Designing a minibinder against an alphaproteobacterial acyl-CoA thioesterase

Target sequence: MTAETFKTDVTVSFGHCDPAEIVFYPNFFRWFDAAFHSFLESRGCGQKRLKHDLGTVGTGLIDVGATFRSPVTFGETLTLSLTIVEWTSRTVKITYEGHVGTRLAFTGHEVRGLFMAEEGGRLRAAPIEPFRQMLERGRG

Starting binder, 72 residues: HSFMFPPGDAPFRFRVRIPSLDIAERMFRFFGFRVLSRTDSEVVLRRPGGRRYLLREKADKLYELSPIEPRR

Predicted complex (target, then binder):
């Protein structure tokens, strides 16, 4: 039995790179976030669906980290692999691997919670189980 | 920037293995944090919306951004 992995490609452009022509570090984290939301869309669990069905403003980061093993440069195609590795009562943990061809360029992780809006615009964290159930029901 | 962080001013932690404190600081400035103070070993930053964070080395080349809790 194999854990499900969602993959997406990023073509690295000049706009992603610093003057040394390697990817500017913040862009990796933008790519994690974009990959996570693309995964949700693939399960029919995009932001609009989550708001409608759960009353949530969405998932948000509680913890994030990365280890950069080698630079990624202009013109390379980065394959970003996303795997959900752990659920708690309030969080989901996601891991990322970034490959250029066979070269593992970086690893990363996110821990995300589910946030609800209250009157006055305040946010609170909520149990994660309804979100997990929606993801499981969205399996194609 | 708001797409990465919890909505509002909820606290979070960020850990990254990156070559230096200066590079880590520049990353958070790019995300919209403002530097309030710095030493050779630590940077204090303010998130848009008011919460303060401490950026420092936790282990070799591992930098952590963590919330600074006000006592009062």
């Amino acid at each position: 039995m194999t854990a499900e992995t969602f993959k997406t490609d990023v073509t690295v452009s000049f706009g992603h790179c610093d003057p040394a022509e390697i990817v500017f570090y913040p862009n990796f984290f933008r790519w994690f976030d974009a990959a996570f939301h693309s995964f949700l869309e693939s399960r029919g669990c995009g932001q609009k669906r989550l708001k409608h069905d759960l009353g949530t403003v969405g998932t948000g980061l509680i913890d994030v980290g990365a280890t950069f093993r080698s630079p990624v440069t202009f013109g390379e195609t980065l394959t970003l692999s996303l795997t959900i590795v752990e659920w708690t009562s309030r969080t989901v943990k996601i891991t990322y691997e970034g490959h250029v061809g066979t070269r593992l360029a970086f690893t990363g992780h996110e821990v995300r919670g589910l946030f609800m809006a209250e009157e006055g615009g305040r946010l609170r964290a909520a149990p994660i189980e309804p979100f997990r159930q929606m993801l499981e029901r969205g399996r194609g | 920037h708001s797409f990465m962080f919890p909505p509002g001013d909820a606290p979070f932690r960020f850990r990254v293995r990156i070559p230096s404190l200066d590079i880590a600081e520049r990353m958070f400035r790019f995300f919209g944090f403002r530097v309030l103070s710095r030493t050779d070993s630590e940077v204090v930053l303010r998130r848009p919306g008011g919460r303060r964070y401490l950026l420092r080395e936790k282990a070799d080349k591992l930098y952590e951004l963590s919330p600074i809790e006000p006592r009062r």

The site combines the edge of a target strand, I62 to F68, with a largely aromatic patch around the target's F24, Y25, P26 and F29. The binder's first strand pairs with that edge, its helix covers the patch, and its N-terminal loop reaches the target's L61, F115 and L123. All structures and binding effects here are computed estimates, untested by experiment.

Round 1 makes F31L in the binder's helix, where the phenylalanine rests against the target's P26 and F29. The edit is predicted to impair binding and is dropped. Leucine keeps P26 but loses F29, which suggests that a smaller, nonaromatic side chain cannot span both.

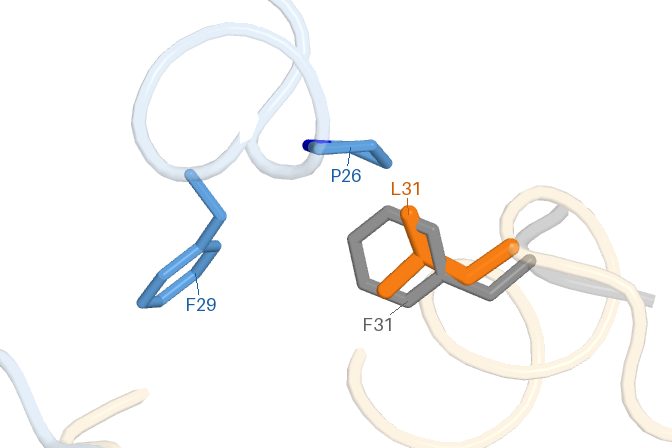
F31L beside target P26 and F29, with the old side chain gray, the new one orange and target residues blue. Only one of the repeated predictions is pictured each time, with dashes for its possible hydrogen bonds; a bond that most other predictions lack is treated as absent in the text.

In round 2, F12Y adds a hydroxyl to a binder loop residue that lies on the target's I62. The modelled interaction gets weaker, so F12 stays. Tyrosine leaves I62 and only grazes the target's L61, perhaps because its polar tip suits this hydrophobic surface poorly.

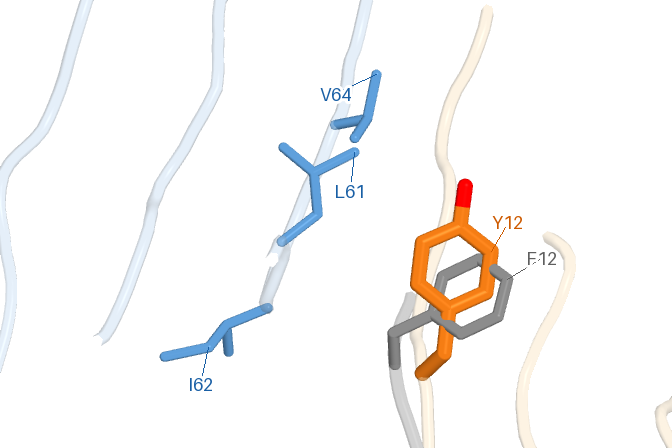
F12Y with target L61, I62 and V64.

Round 3 tries S66T in the binder's fifth strand, where serine has no lasting contact with the target. The change is computed to be favorable and enters the working design. Threonine makes no steady contact either, though the binder's P7 now touches the target's V57. Threonine's preference for strands may help, but the contacts do not explain the gain.

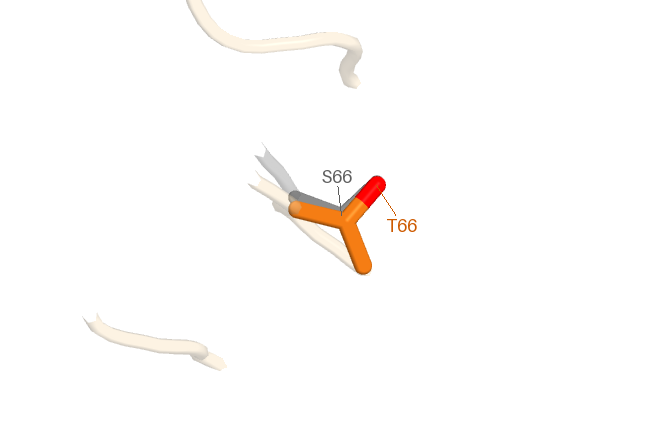
S66T, with no target residue near enough to draw.

Round 4 brings P6M to the binder's N-terminal loop, replacing a proline that meets the target's L61 and F115. Predicted binding is essentially unchanged, and proline is retained. Methionine touches the target's G60 and F115, while the binder's M4 and P7 give up some contacts. The loop seems to rearrange without net benefit.

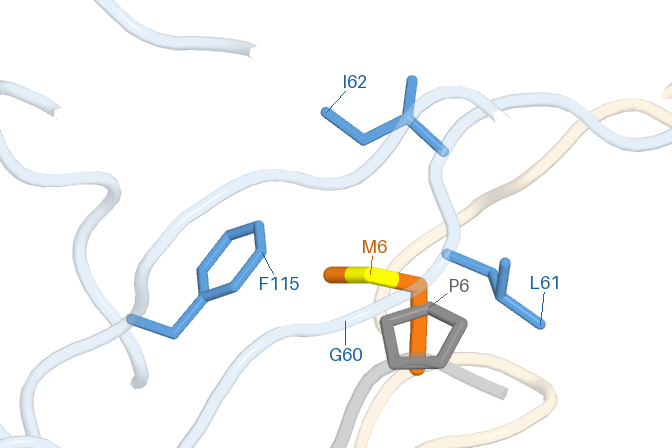
P6M with target G60, L61, I62 and F115.

The binder's V16, on the pairing strand, sits against the target's F29 and F68, and round 5 makes it V16E. This is predicted to impair binding severely and is discarded. The model finds no reliable placement for the variant, probably because burying a carboxylate among aromatic rings is costly.

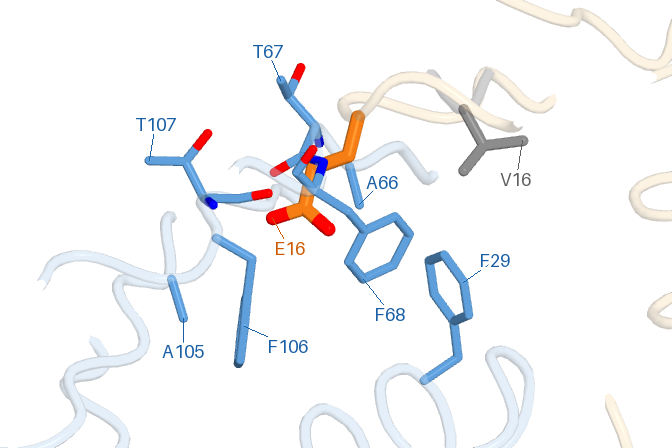
V16E laid onto the earlier design's pose, with target residues including F29, A66, T67 and F68.

Round 6, I18A, shortens a binder strand residue that contacts the target's Y25 and F68. The modelled interaction becomes much weaker, and isoleucine stays. The variant's position on the target is uncertain. A lone methyl group presumably leaves too much space beside the rings.

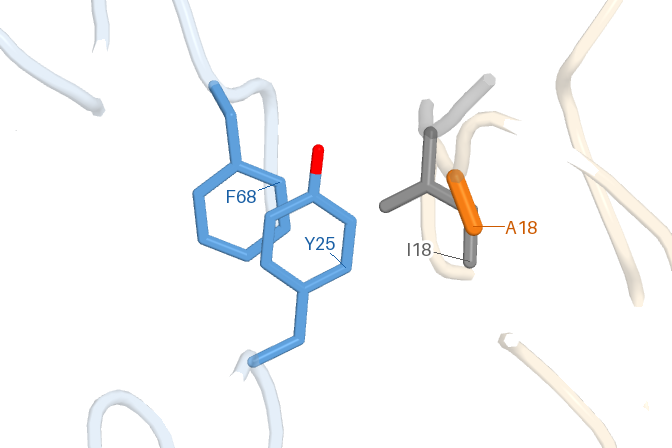
I18A with target Y25 and F68.

Round 7 combines F14N+M27V. The binder's F14 lies on the target's F29 and V64, while its helical M27 touches the target's Y25, P26 and F29. The pair is computed to be highly unfavorable and is rejected. No dependable complex emerges. Both edits remove hydrophobic bulk around F29, a plausible cause, but their effects cannot be separated.

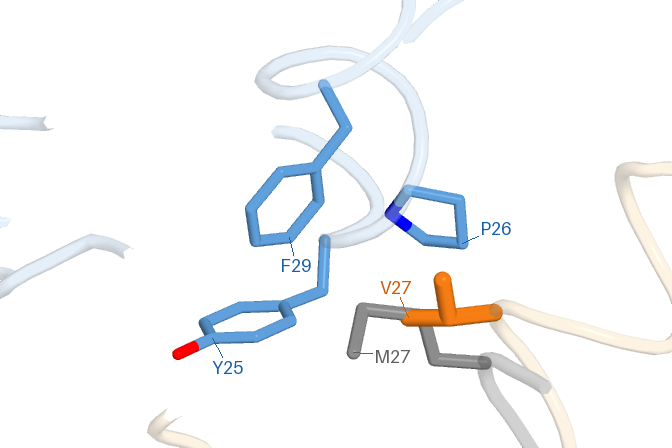
M27V with target Y25, P26 and F29.

In round 8 the edit is R17T. This binder arginine forms a backbone hydrogen bond with the target's A66 and leans on its T67. The edit is predicted to improve binding and joins S66T in the working design. Threonine preserves both interactions and adds a hydrogen bond to the backbone of the target's F68. Its short, branched side chain likely holds a hydroxyl just where the strand edge can use it.

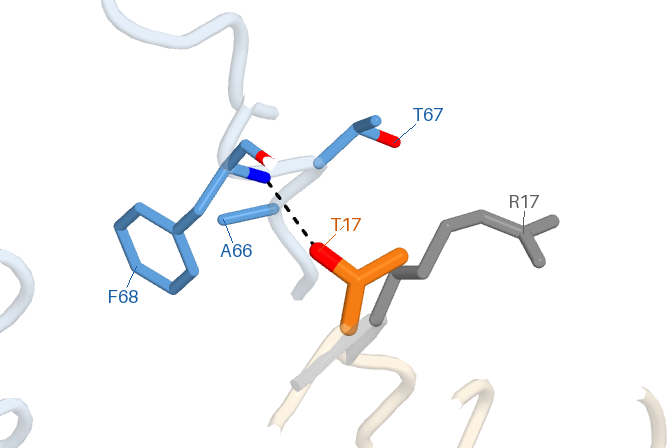
R17T with target A66, T67 and F68.

Round 9 tests I18V, trimming a carbon from the binder isoleucine that now rests on the target's Y25. The modelled interaction weakens, and the edit is set aside. Valine still reaches Y25, so no contact is visibly lost. Together with the alanine result, however, this suggests that packing suffers as the side chain shrinks.

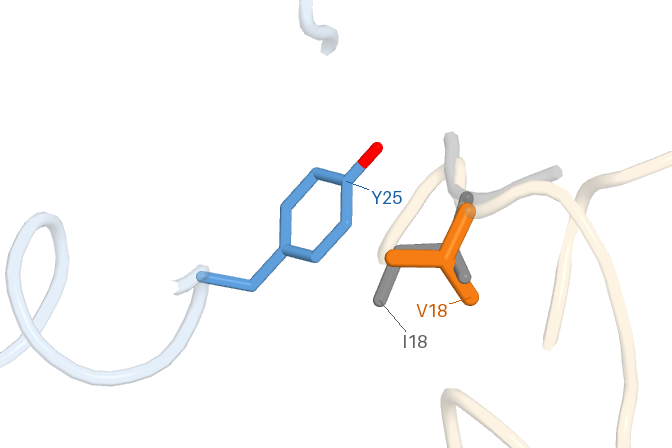
I18V beside target Y25.

Round 10 applies T17L to the binder threonine that engages the target's A66, T67 and F68. A large loss of binding is predicted, so threonine remains. Leucine keeps the A66 backbone bond and the T67 contact but cannot bond to F68. Arginine lacked that bond too, so the size of the loss may also reflect leucine fitting poorly beside a polar strand edge.

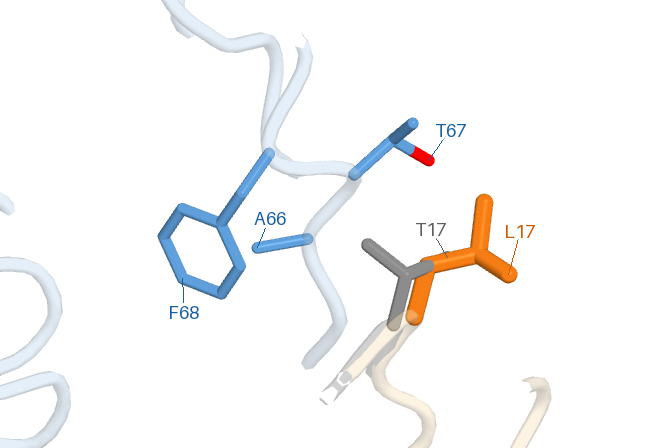
T17L with target A66, T67 and F68.

Round 11 pairs F12L+F31W, at the binder phenylalanines touching the target's I62 and its P26 and F29, respectively. The modelled interaction gets stronger, and the working design takes both edits. Leucine contacts the target's L61 as well as I62, and tryptophan holds P26 and F29, although the binder's V16 loses touch with F29. A flexible nonpolar chain at 12 and a broad ring at 31 would fit the earlier rounds, but neither edit is tested alone.

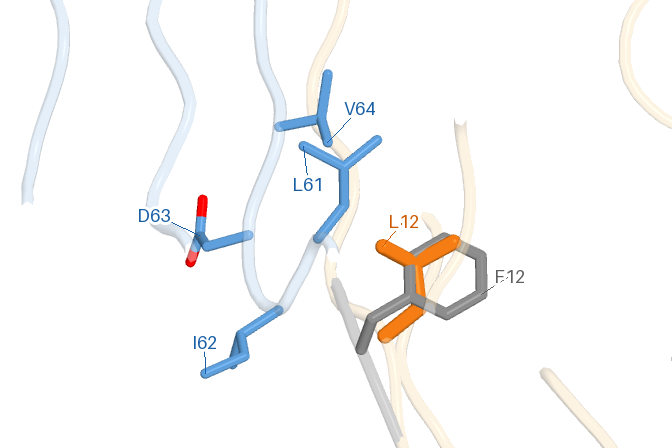
F12L with target L61, I62, D63 and V64.

Round 12 replaces a pair of binder loop prolines with P7I+P19V. P7 lies against the target's F115 and L123, and P19 against its Y25. The combination is computed to be strongly unfavorable and is not kept. Isoleucine touches the target's V57, G58 and L123 but misses F115, and valine has no stable target contact. Lost ring packing and looser loops could both contribute.

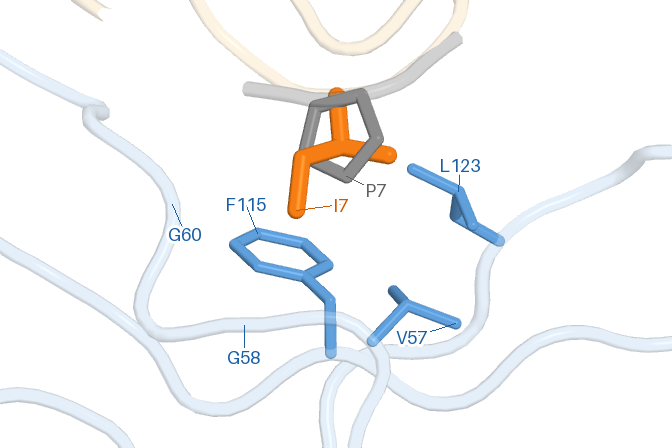
P7I with target V57, G58, G60, F115 and L123.

Round 13 makes P7V alone, again changing the binder proline beside the target's F115 and L123. It is predicted to impair binding, and proline stays. Valine contacts the target's V57 and L123 and, like isoleucine, loses F115. Proline's ring may be what sets the loop against that phenylalanine.

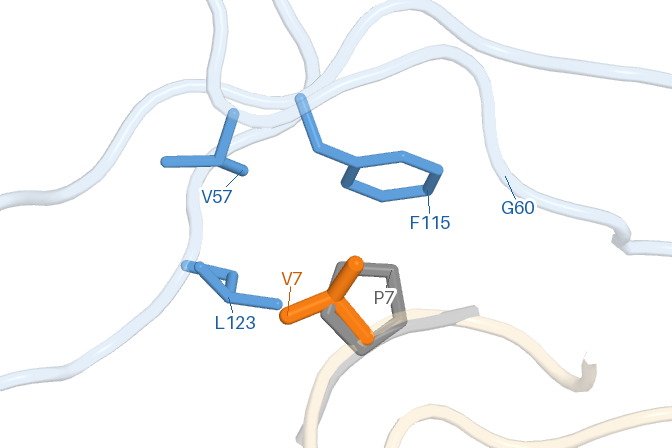
P7V with target V57, G60, F115 and L123.

In round 14, R15L replaces a binder arginine that forms a salt bridge with the target's D63, a hydrogen bond with its H109, and backbone bonds with its V64 and A66. The edit is computed to be unfavorable and is dropped. Leucine retains only the backbone bonds, suggesting that the arginine's polar interactions add to what strand pairing provides.

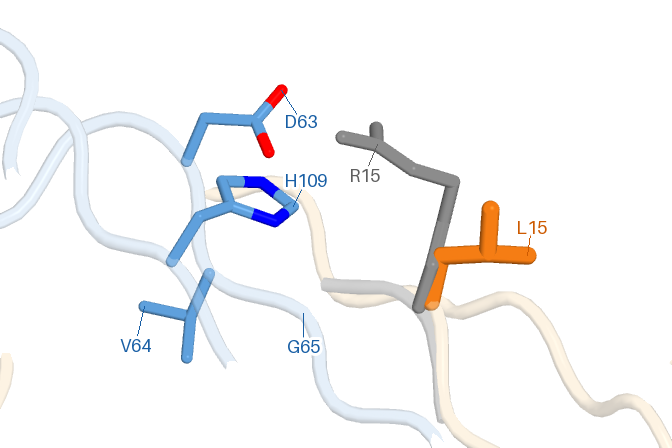
R15L with target D63, V64, G65 and H109.

Round 15 introduces M4F+R13H. The binder's M4 touches the target's F29 and L61, and its R13 pairs through the backbone with the target's I62 and V64. The modelled interaction stays about level, leaving the working design as it is. Phenylalanine keeps methionine's contacts and adds the target's D33, while histidine keeps the pairing. Both positions may be tolerant, though opposing effects could cancel.

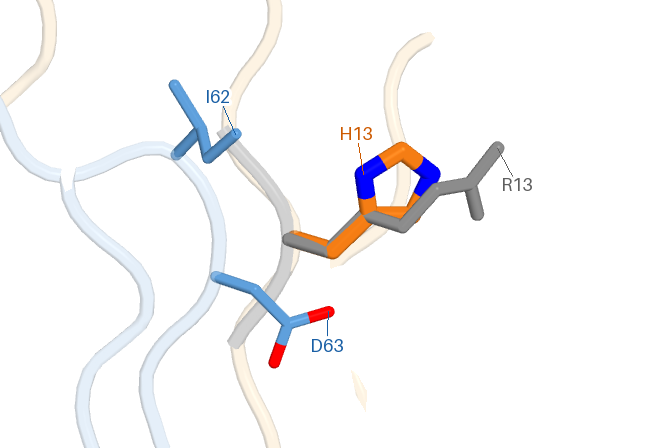
R13H with target I62 and D63.

Round 16, F14Y, adds a hydroxyl to the binder ring seated on the target's F29 and V64. Binding is predicted to suffer greatly, and the edit is rejected. The variant cannot be placed with confidence. The hydroxyl probably crowds a snug nonpolar space or is buried without a partner, and a dislike of polar groups here would also fit the round containing F14N.

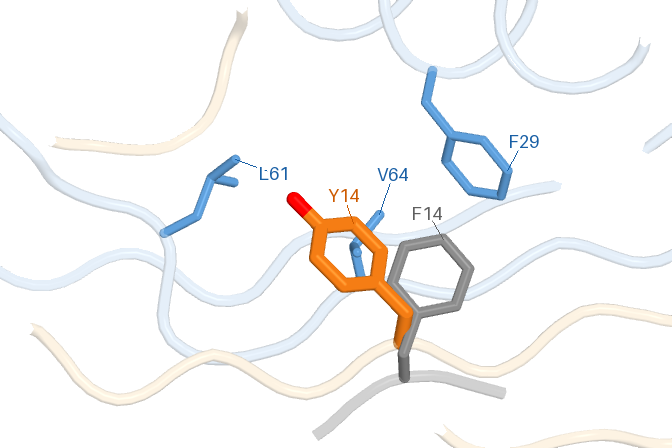
F14Y with target F29, L61 and V64.

Round 17 makes P11V at a binder loop proline that only brushes the target's I62. The modelled interaction gets weaker, so proline is retained. Valine's contact is equally faint, but the binder's neighboring L12 loses I62. The proline may serve mainly to position that neighbor.

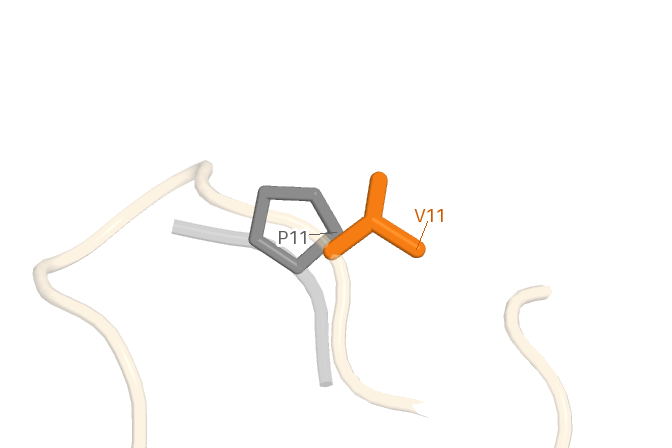
P11V, with no target residue close enough to show.

The best design overall carries F12L+R17T+F31W+S66T. It is predicted to bind much better than the starting design, and its interface is modelled with confidence.

Final binder: HSFMFPPGDAPLRFRVTIPSLDIAERMFRFWGFRVLSRTDSEVVLRRPGGRRYLLREKADKLYELTPIEPRR

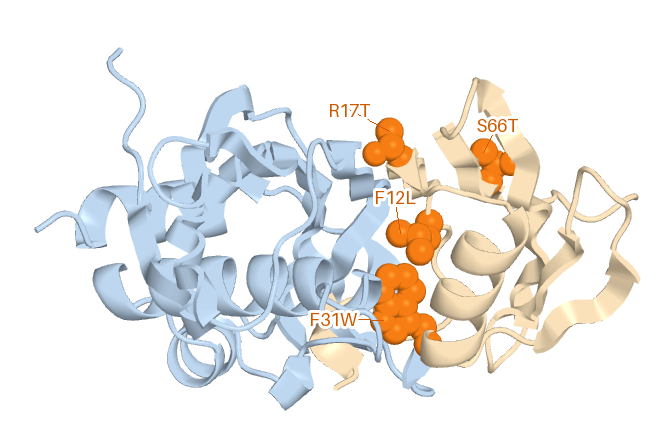
The final complex, with the target pale blue, the binder pale orange and side chains that differ from the start as orange spheres.

The predictions favor a binder that pairs a strand with the target's I62, V64 and A66 and fills the adjoining aromatic surface with closely fitting nonpolar side chains. On that binder strand, they favor phenylalanine at 14 against the target's F29 and V64, valine at 16 against its F68, and isoleucine at 18 against its Y25. The alternating positions suit specific polar groups: arginine at 15 for the target's D63 and H109, and threonine at 17 for the backbone of its F68.

In the binder's helix, M27 and a large aromatic residue at 31 cover the target's P26 and F29, with the support for W31 coming only alongside L12, which lies on the target's L61 and I62. The models also prefer binder prolines at 7 and 11, and threonine at 66 for less clear reasons. The binder changes they disfavor most are a hydroxyl on F14, a negative charge at 16, a much smaller side chain at 18 and leucine at 17.